# Minibinder mutations against a Capnocytophaga DUF3575 protein

The target was a DUF3575 domain-containing protein from Capnocytophaga.

Target sequence: MNKVYLLFLFSLFTFISQAQALKNNFVIGAQLPFLYNNDREKPDNNSSSSVSLSFRPRVNVYIQADRYDAEKYGRLSKFSTRIDYTFLQTQQNDDYDRYNHIHQVSFLYILGGMHKTNGLQVGIGPNINFGDAQGVNARLFLGGYGEWKRFIGSVDINFYIPNAKRKEGIPSDNYKYGHIAIGVGYRL

Starting binder: SDGEIMTDAEILREMLSLAIDIRRVILTVDDDEELDREWDRVSREFLELSERIIRSAIAAARARQ

Co-folded model of the target and the binder:
């Protein structure tokens, strides 16, 4: 428990420090997570329109502080920190109609760069799981992004090392190893 | 099959290598044509790594323990 406290205090201090030390560009954003393993459908379904790729309640929201450390014509290099909340409704493996509810808070350190119209970024940081999952793990992501005016479009590929455990008595579900997230941010 | 599943260490090494390469290209390549070629290469490596990792995650999630 003390190690978790220290990790979060350190992460929060780092974010605050970066925000104080620079004219930081702040971004707020939202993303839709898509699990690597899709929800399963009941085998005996009479509906011809069971398109339930089921857009289950899954959302990510974040606030990010950007620091640019090189800017040349047509290119940017950046260092960013992000605080991030993710909610996932996940399908239990043994039941088509039962779901787990997983909450995550991450603090991410991001290296990235943009040339012309396309940016690439790589992020890592601690992630806390709660709700039907538990424990602290590392969250890693690879992201492509683009910025037009103040809007930032992104496609991120996220992983956990290791996979988070579920709490005692909670059945396994279809959320393992991470998710893809597609989203839009707004630069303040 | 088993060759599709990346270890945690492999994933971390590949992501770190990519991050360093992204930064090197932006910070050190001055020639515009060379920059375009290097950015295309890094973008392709990014996509290839992303695909490998997604396939690894799917394969690992389906494997029995």
């Amino acid at each position: 428990m003390n190690k978790v406290y220290l990790l979060f205090l350190f992460s929060l201090f780092t974010f605050i420090s970066q925000a104080q030390a620079l004219k930081n560009n702040f971004v707020i954003g939202a993303q839709l997570p898509f699990l690597y393993n899709n929800d399963r459908e009941k085998p005996d379904n009479n509906s011809s329109s069971s398109v339930s790729l089921s857009f289950r309640p899954r959302v990510n929201v974040y606030i990010q502080a950007d620091r640019y450390d090189a800017e040349k014509y047509g290119r940017l290099s950046k260092f960013s920190t992000r605080i991030d909340y993710t909610f996932l409704q996940t399908q239990q493996n043994d039941d088509y109609d039962r779901y787990n509810h997983i909450h995550q808070v991450s603090f991410l350190y991001i290296l990235g760069g943009m040339h012309k119209t396309n940016g690439l970024q790589v992020g890592i940081g601690p992630n806390i799981n709660f709700g039907d999952a538990q424990g602290v793990n590392a969250r890693l992501f690879l992201g492509g992004y683009g910025e037009w005016k103040r809007f930032i479009g992104s496609v991120d590929i996220n992983f956990y090392i290791p996979n988070a455990k579920r709490k005692e008595g909670i059945p396994s579900d279809n959320y393992k190893y991470g998710h893809i997230a597609i989203g839009v941010g707004y630069r303040l | 099959s088993d060759g599709e599943i990346m270890t945690d260490a492999e994933i971390l090494r590949e992501m770190l290598s990519l991050a360093i390469d992204i930064r090197r290209v932006i910070l050190t390549v001055d020639d515009d044509e060379e920059l375009d070629r290097e950015w295309d290469r890094v973008s392709r490596e990014f996509l290839e790594l992303s695909e490998r990792i997604i396939r690894s995650a799917i394969a690992a999630a389906r494997a029995r323990q």

All structures and binding effects described here were predicted computationally, not measured.

## D36E+I53F+I54L

The change D36E+I53F+I54L left the predicted hold about as tight as that of the starting design, which remained the current lead. Binder Glu36 preserved the hydrogen bond to target His115 and the salt bridge to Lys116. Binder residue 53 traded target Phe159 for Leu142, and residue 54 traded target Ile157 for Ile180, hydrophobic exchanges that may have balanced out.

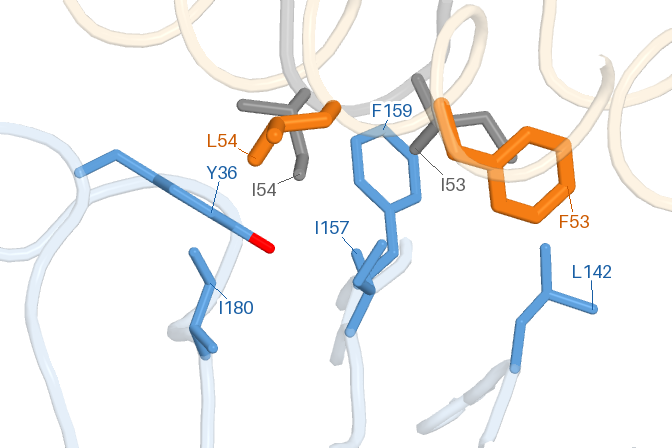
I54L and I53F (old side chains gray, new ones orange) with target Tyr36, Leu142, Ile157, Phe159 and Ile180 (blue). Here and below, any dashes link polar atoms that lie close in one sampled model; only those that persist from model to model count as bonds in the text.

## V29E

When V29E was introduced into the loop between the binder's helices, predicted binding weakened. The backbone hydrogen bond from this position to target Arg75 disappeared, and the glutamate only grazed target Lys72. Losing a backbone contact suggested that the loop had moved.

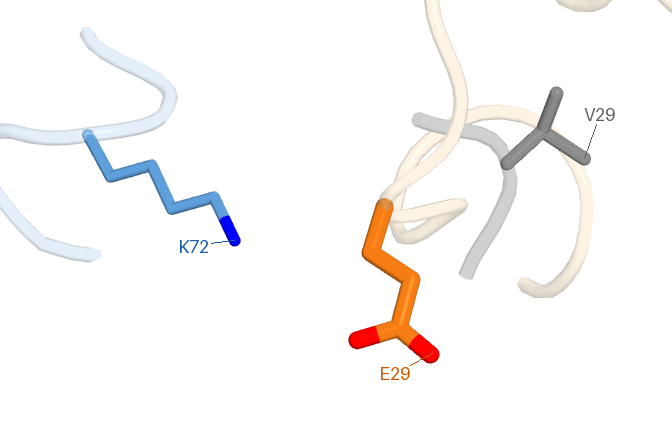
V29E beside target Lys72, with the old binder overlaid on the new pose.

## I22T+A60N

Next came I22T+A60N, which hurt predicted binding badly. In the binder's first helix, Ile22 had rested against target Leu120, which the smaller, polar threonine scarcely reached. Binder Asn60 still met target Tyr177, but binder Ala57 and Ala61 lost it. Either mutation could have been responsible.

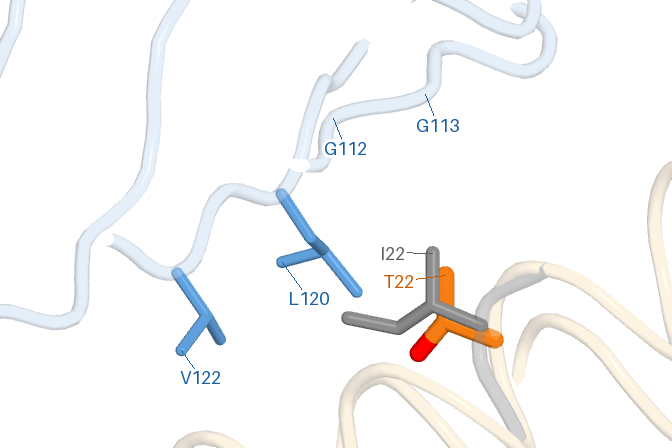
I22T with target Gly112, Gly113, Leu120 and Val122.

## D8E+I26A+A57V

The effect of D8E+I26A+A57V was a looser predicted hold. Binder Glu8 still met target Ile161, and binder Val57 added target Phe159. Shortening binder Ile26, however, removed packing against target Arg75 and Gly113, along with the backbone hydrogen bond to Arg75. That seemed the likeliest cause, although I26A was not tested alone.

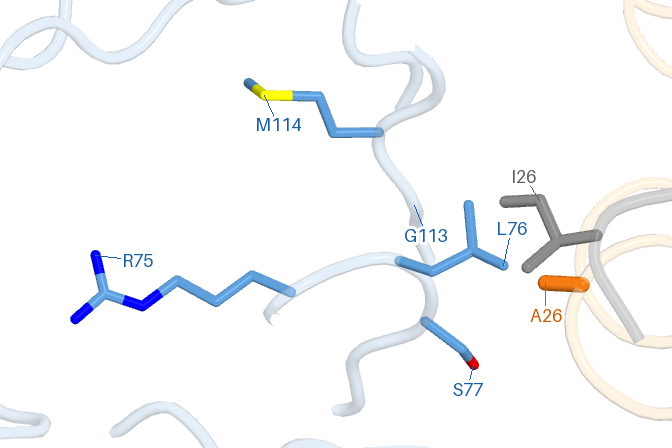
I26A with target Arg75, Leu76, Ser77 and Gly113.

## D8I+W39F+F46I

With D8I+W39F+F46I in the binder, predicted binding weakened sharply, and the mutant could not be placed reliably. Binder Trp39, in the second helix, had covered target Gly113, Met114, His115 and Leu120, while binder Phe46 had covered target Leu120, Leu142 and Gly143. Shrinking both may have left this surface underfilled, though replacing binder Asp8 beside target Ile161 could also have mattered.

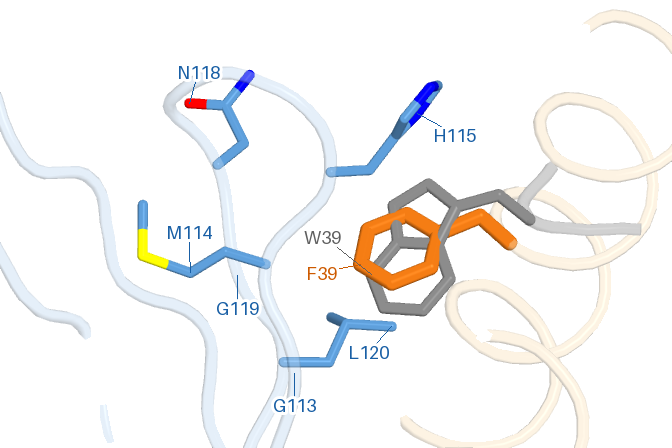
W39F with target Gly113, Met114, His115 and Leu120.

## V29D

As for V29D, it hurt predicted binding. The aspartate formed a salt bridge with target Lys72, but its backbone no longer bonded to target Arg75, which paired with binder Thr28 instead. Both acidic replacements at position 29 also cost hydrophobic contacts elsewhere, suggesting that they disturbed how the binder sat.

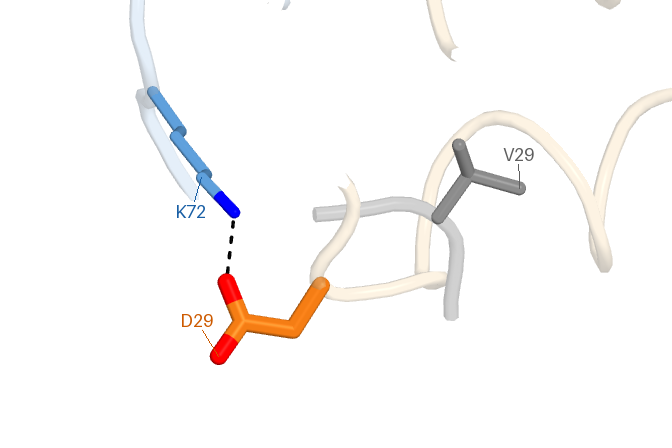
V29D beside target Lys72, with the old binder overlaid on the new pose.

## S50D

The change S50D made the predicted hold far looser. Binder Ser50, in the second helix, had lightly brushed target Leu142 and Ile157, whereas aspartate pressed against Ile157. Stripping water from a charged group on this hydrophobic surface was probably costly.

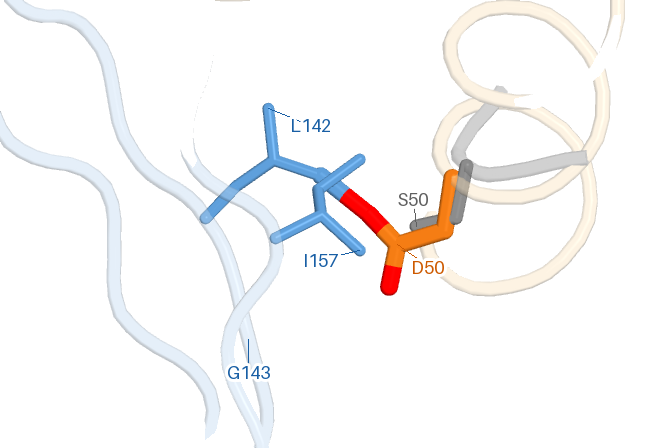
S50D with target Leu142, Gly143 and Ile157.

## A19M+S50K+I54F

Introducing A19M+S50K+I54F weakened predicted binding. Binder Met19 gained target Leu111, and binder Phe54 exchanged target Ile157 for Ile180. Binder Lys50 lay against target Ile157, as aspartate had. Charge of either sign may be unwelcome there, although this mutant did not isolate the lysine.

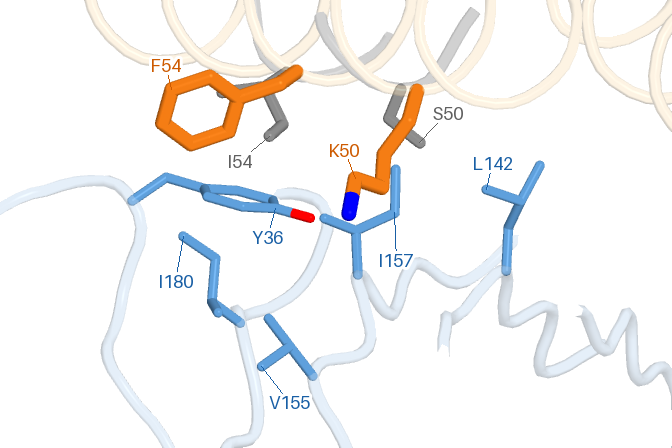
I54F and S50K with target Tyr36, Leu142, Ile157 and Ile180.

## I26Y+D30E+L35K

The next mutant, I26Y+D30E+L35K, greatly hurt predicted binding and yielded no dependable pose. Binder Ile26 and Leu35 had both leaned on target Arg75, and binder Asp30 had paired with target Lys72. Tyrosine may have crowded the site, or lysine may have repelled the arginine.

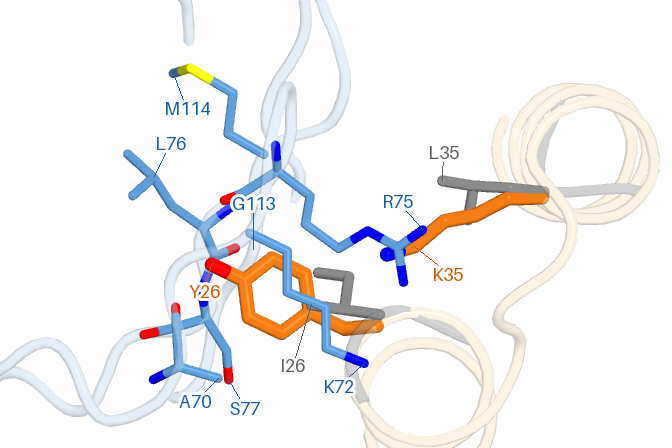
I26Y and L35K overlaid on the earlier pose, with target Lys72, Arg75, Ser77 and Gly113.

## W39L

The effect of W39L was a far looser predicted hold, with no reliable placement of the binder. This mutation isolated binder Trp39. Target Gly113, lacking a side chain, probably left room for a broad, flat ring that leucine could not replace.

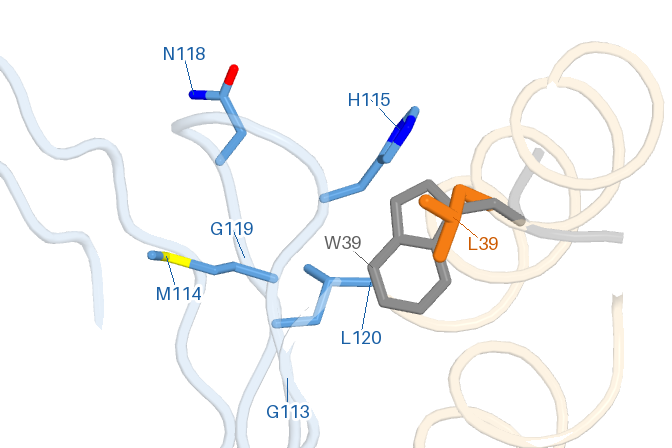
W39L with target Gly113, Met114, His115 and Leu120.

## W39Q+L49N

When W39Q+L49N was introduced, predicted binding fell steeply and the pose became uncertain. Polar amides replaced the binder's ring over target Gly113 and its leucine against target Leu142. Given W39L, losing the tryptophan may have been enough.

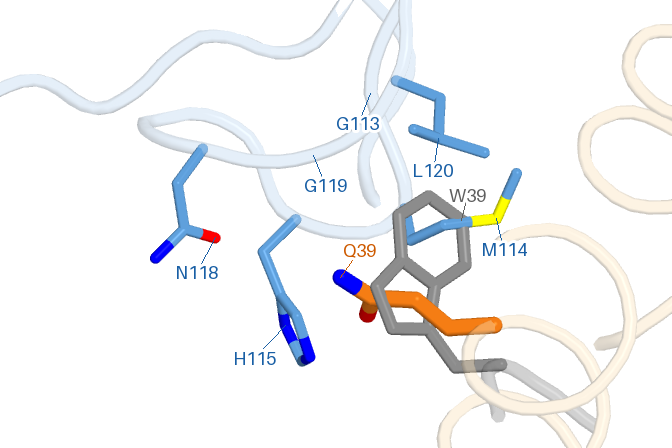
W39Q with target Gly113, His115, Asn118 and Leu120.

## V25W+L35D+W39H

Then came V25W+L35D+W39H, which severely hurt predicted binding and left no trustworthy pose. Binder Val25 had only skimmed target Arg75, while binder Leu35 had lain against target Arg75 and His115. Added bulk and charge there may have contributed, but histidine also fitted the pattern of smaller side chains failing to replace binder Trp39.

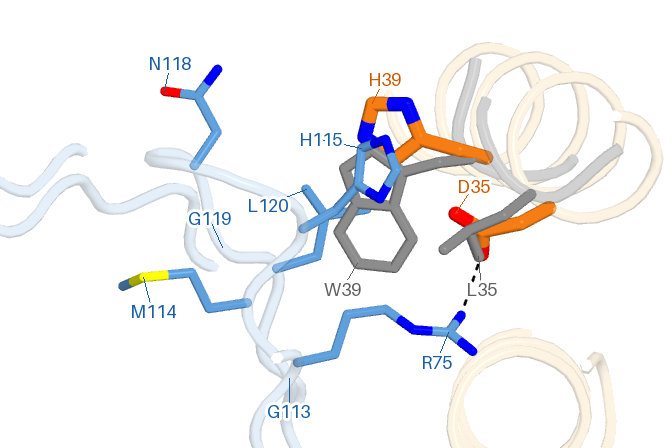
W39H and L35D with target Arg75, Gly113, His115 and Leu120.

## A61L

The change A61L tightened the predicted hold, and this mutant became the current lead. Near the end of the binder's second helix, alanine had touched target Lys176 and Tyr177; leucine met target Tyr36 instead, plausibly offering that ring more hydrophobic surface. Elsewhere, binder Leu12 gained target Ile161, and binder Ser43 hydrogen-bonded to target Asn118.

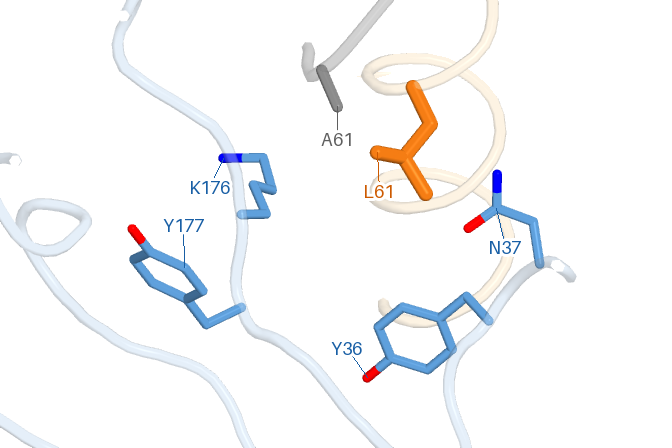
A61L with target Tyr36, Asn37, Lys176 and Tyr177.

## I22R+Q65E

Adding I22R+Q65E to the current lead weakened predicted binding drastically, and no credible pose emerged. Binder Ile22 had sat against target Gly112, in nonpolar surroundings probably ill suited to a long, charged arginine. Binder Gln65 had contacted target Arg40, so the terminal mutation could not be excluded.

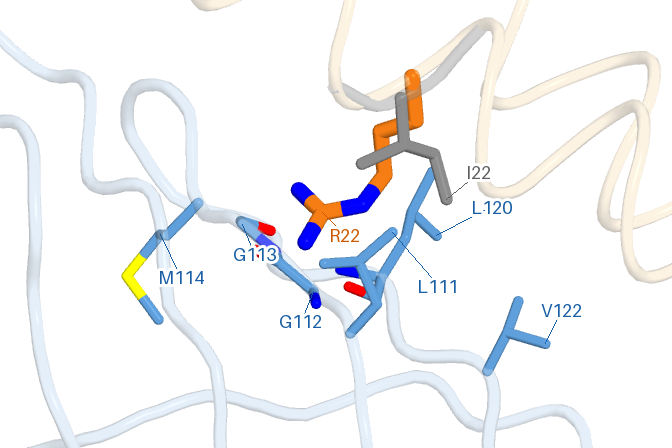
I22R overlaid on the earlier pose, with target Leu111, Gly112, Leu120 and Val122.

## L18V+R23A

As for L18V+R23A, it helped predicted binding and was carried forward with A61L. Binder Val18 settled against target Leu142, which leucine had hardly reached, while binder residue 23 gave up its salt bridge to target Asp69. The pose shifted: binder Ile11, Leu12 and Met15 gained target Tyr36, Phe159 and Ile157, respectively, as some earlier first-helix contacts disappeared. Smaller side chains may have let that helix seat better, but neither mutation was tested alone.

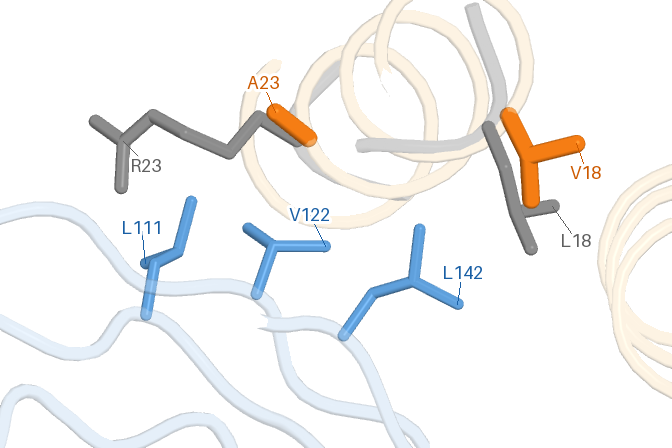
R23A and L18V with target Leu111, Val122 and Leu142, the old binder overlaid on the new pose.

## T28E+E45N+L61E

The effect of T28E+E45N+L61E was a tighter predicted hold, making this mutant the current lead. None of these positions touched the target consistently before or after; binder Leu61 had already left target Tyr36 in the shifted pose. Binder Ile22 gained target Gln121 and Leu142, and binder Ile26 gained target Gly113, but the mutated residues' own contacts did not explain the improvement.

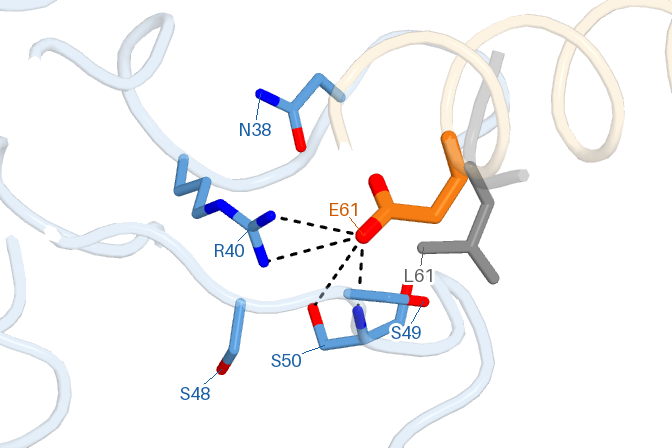
L61E with target Asn38, Arg40 and Ser48 to Ser50, the old binder overlaid on the new pose.

## I26H

Once I26H was introduced, predicted binding weakened greatly and the binder had no well-defined position. Binder Ile26 had fitted against target Leu111, Gly112 and Gly113, its backbone bonding to target Arg75 and Ser77. Together with the mutants carrying alanine or tyrosine here, this suggested a site suited to isoleucine's size and aliphatic shape.

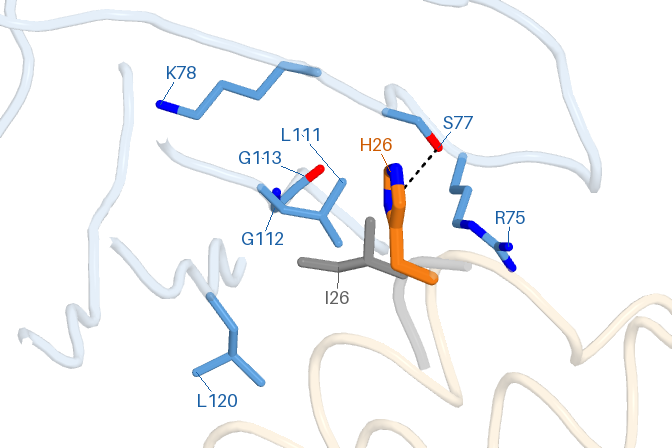
I26H with target Arg75, Ser77, Leu111, Gly112 and Gly113.

## R64Y

Next was R64Y, which made little difference to predicted binding and was not kept. Binder Arg64 had only grazed target Arg40 and Lys42. Tyrosine lay along the target loop from Arg40 to Pro43 and hydrogen-bonded to the backbone of its Glu41. Contacts with this polar, possibly mobile loop apparently added little.

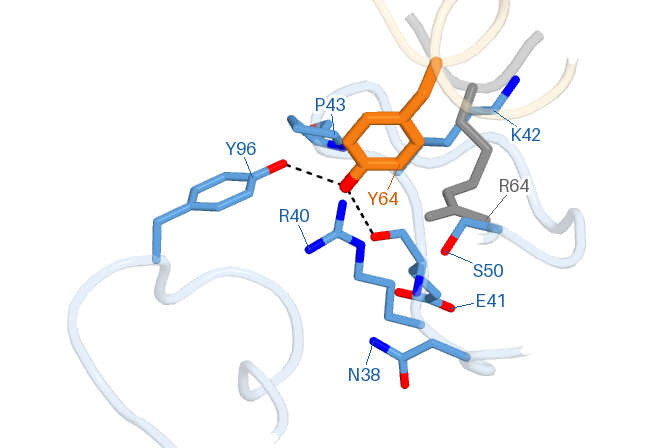
R64Y with target Arg40, Glu41, Lys42 and Pro43.

## The final design: L18V+R23A+T28E+E45N+A61E

The best design was the lead reached with T28E+E45N+L61E, and it was predicted to bind far better than the start.

Final binder: SDGEIMTDAEILREMLSVAIDIARVILEVDDDEELDREWDRVSRNFLELSERIIRSAIAAERARQ

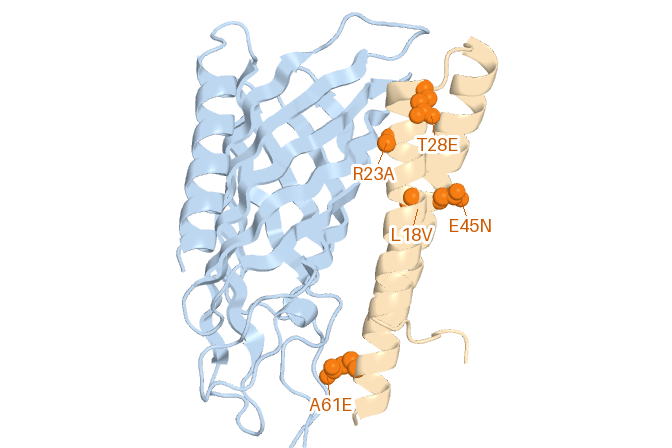
The final complex, with the target pale blue, the binder pale orange and side chains differing from the start as orange spheres.

The predictions favored hydrophobic coverage of the target's strands, with hydrogen bonds at the edge. Binder Trp39 and Ile26 had the clearest support: a large aromatic ring over target Gly113 to His115 and Leu120, and a branched aliphatic side chain over target Leu111 to Gly113. Every mutant altering either fared worse, as did both that included a polar or charged replacement for binder Ile22.

In the confidently modelled final interface, binder Met15, Val18 and Phe46 covered target Leu142 and its neighbors, while binder Ile11, Ile53 and Ala57 met target Tyr36, although their individual contributions were not isolated. The backbones of binder Val25, Ile26 and Val29 held target Arg75.

The predictions disfavored acidic residues at binder position 29 and charge at position 50, where a small, neutral serine was retained. They favored the smaller Val18 and Ala23 as a pair, even at the cost of a salt bridge, and gave no clear reward for extra loop contacts from binder position 64.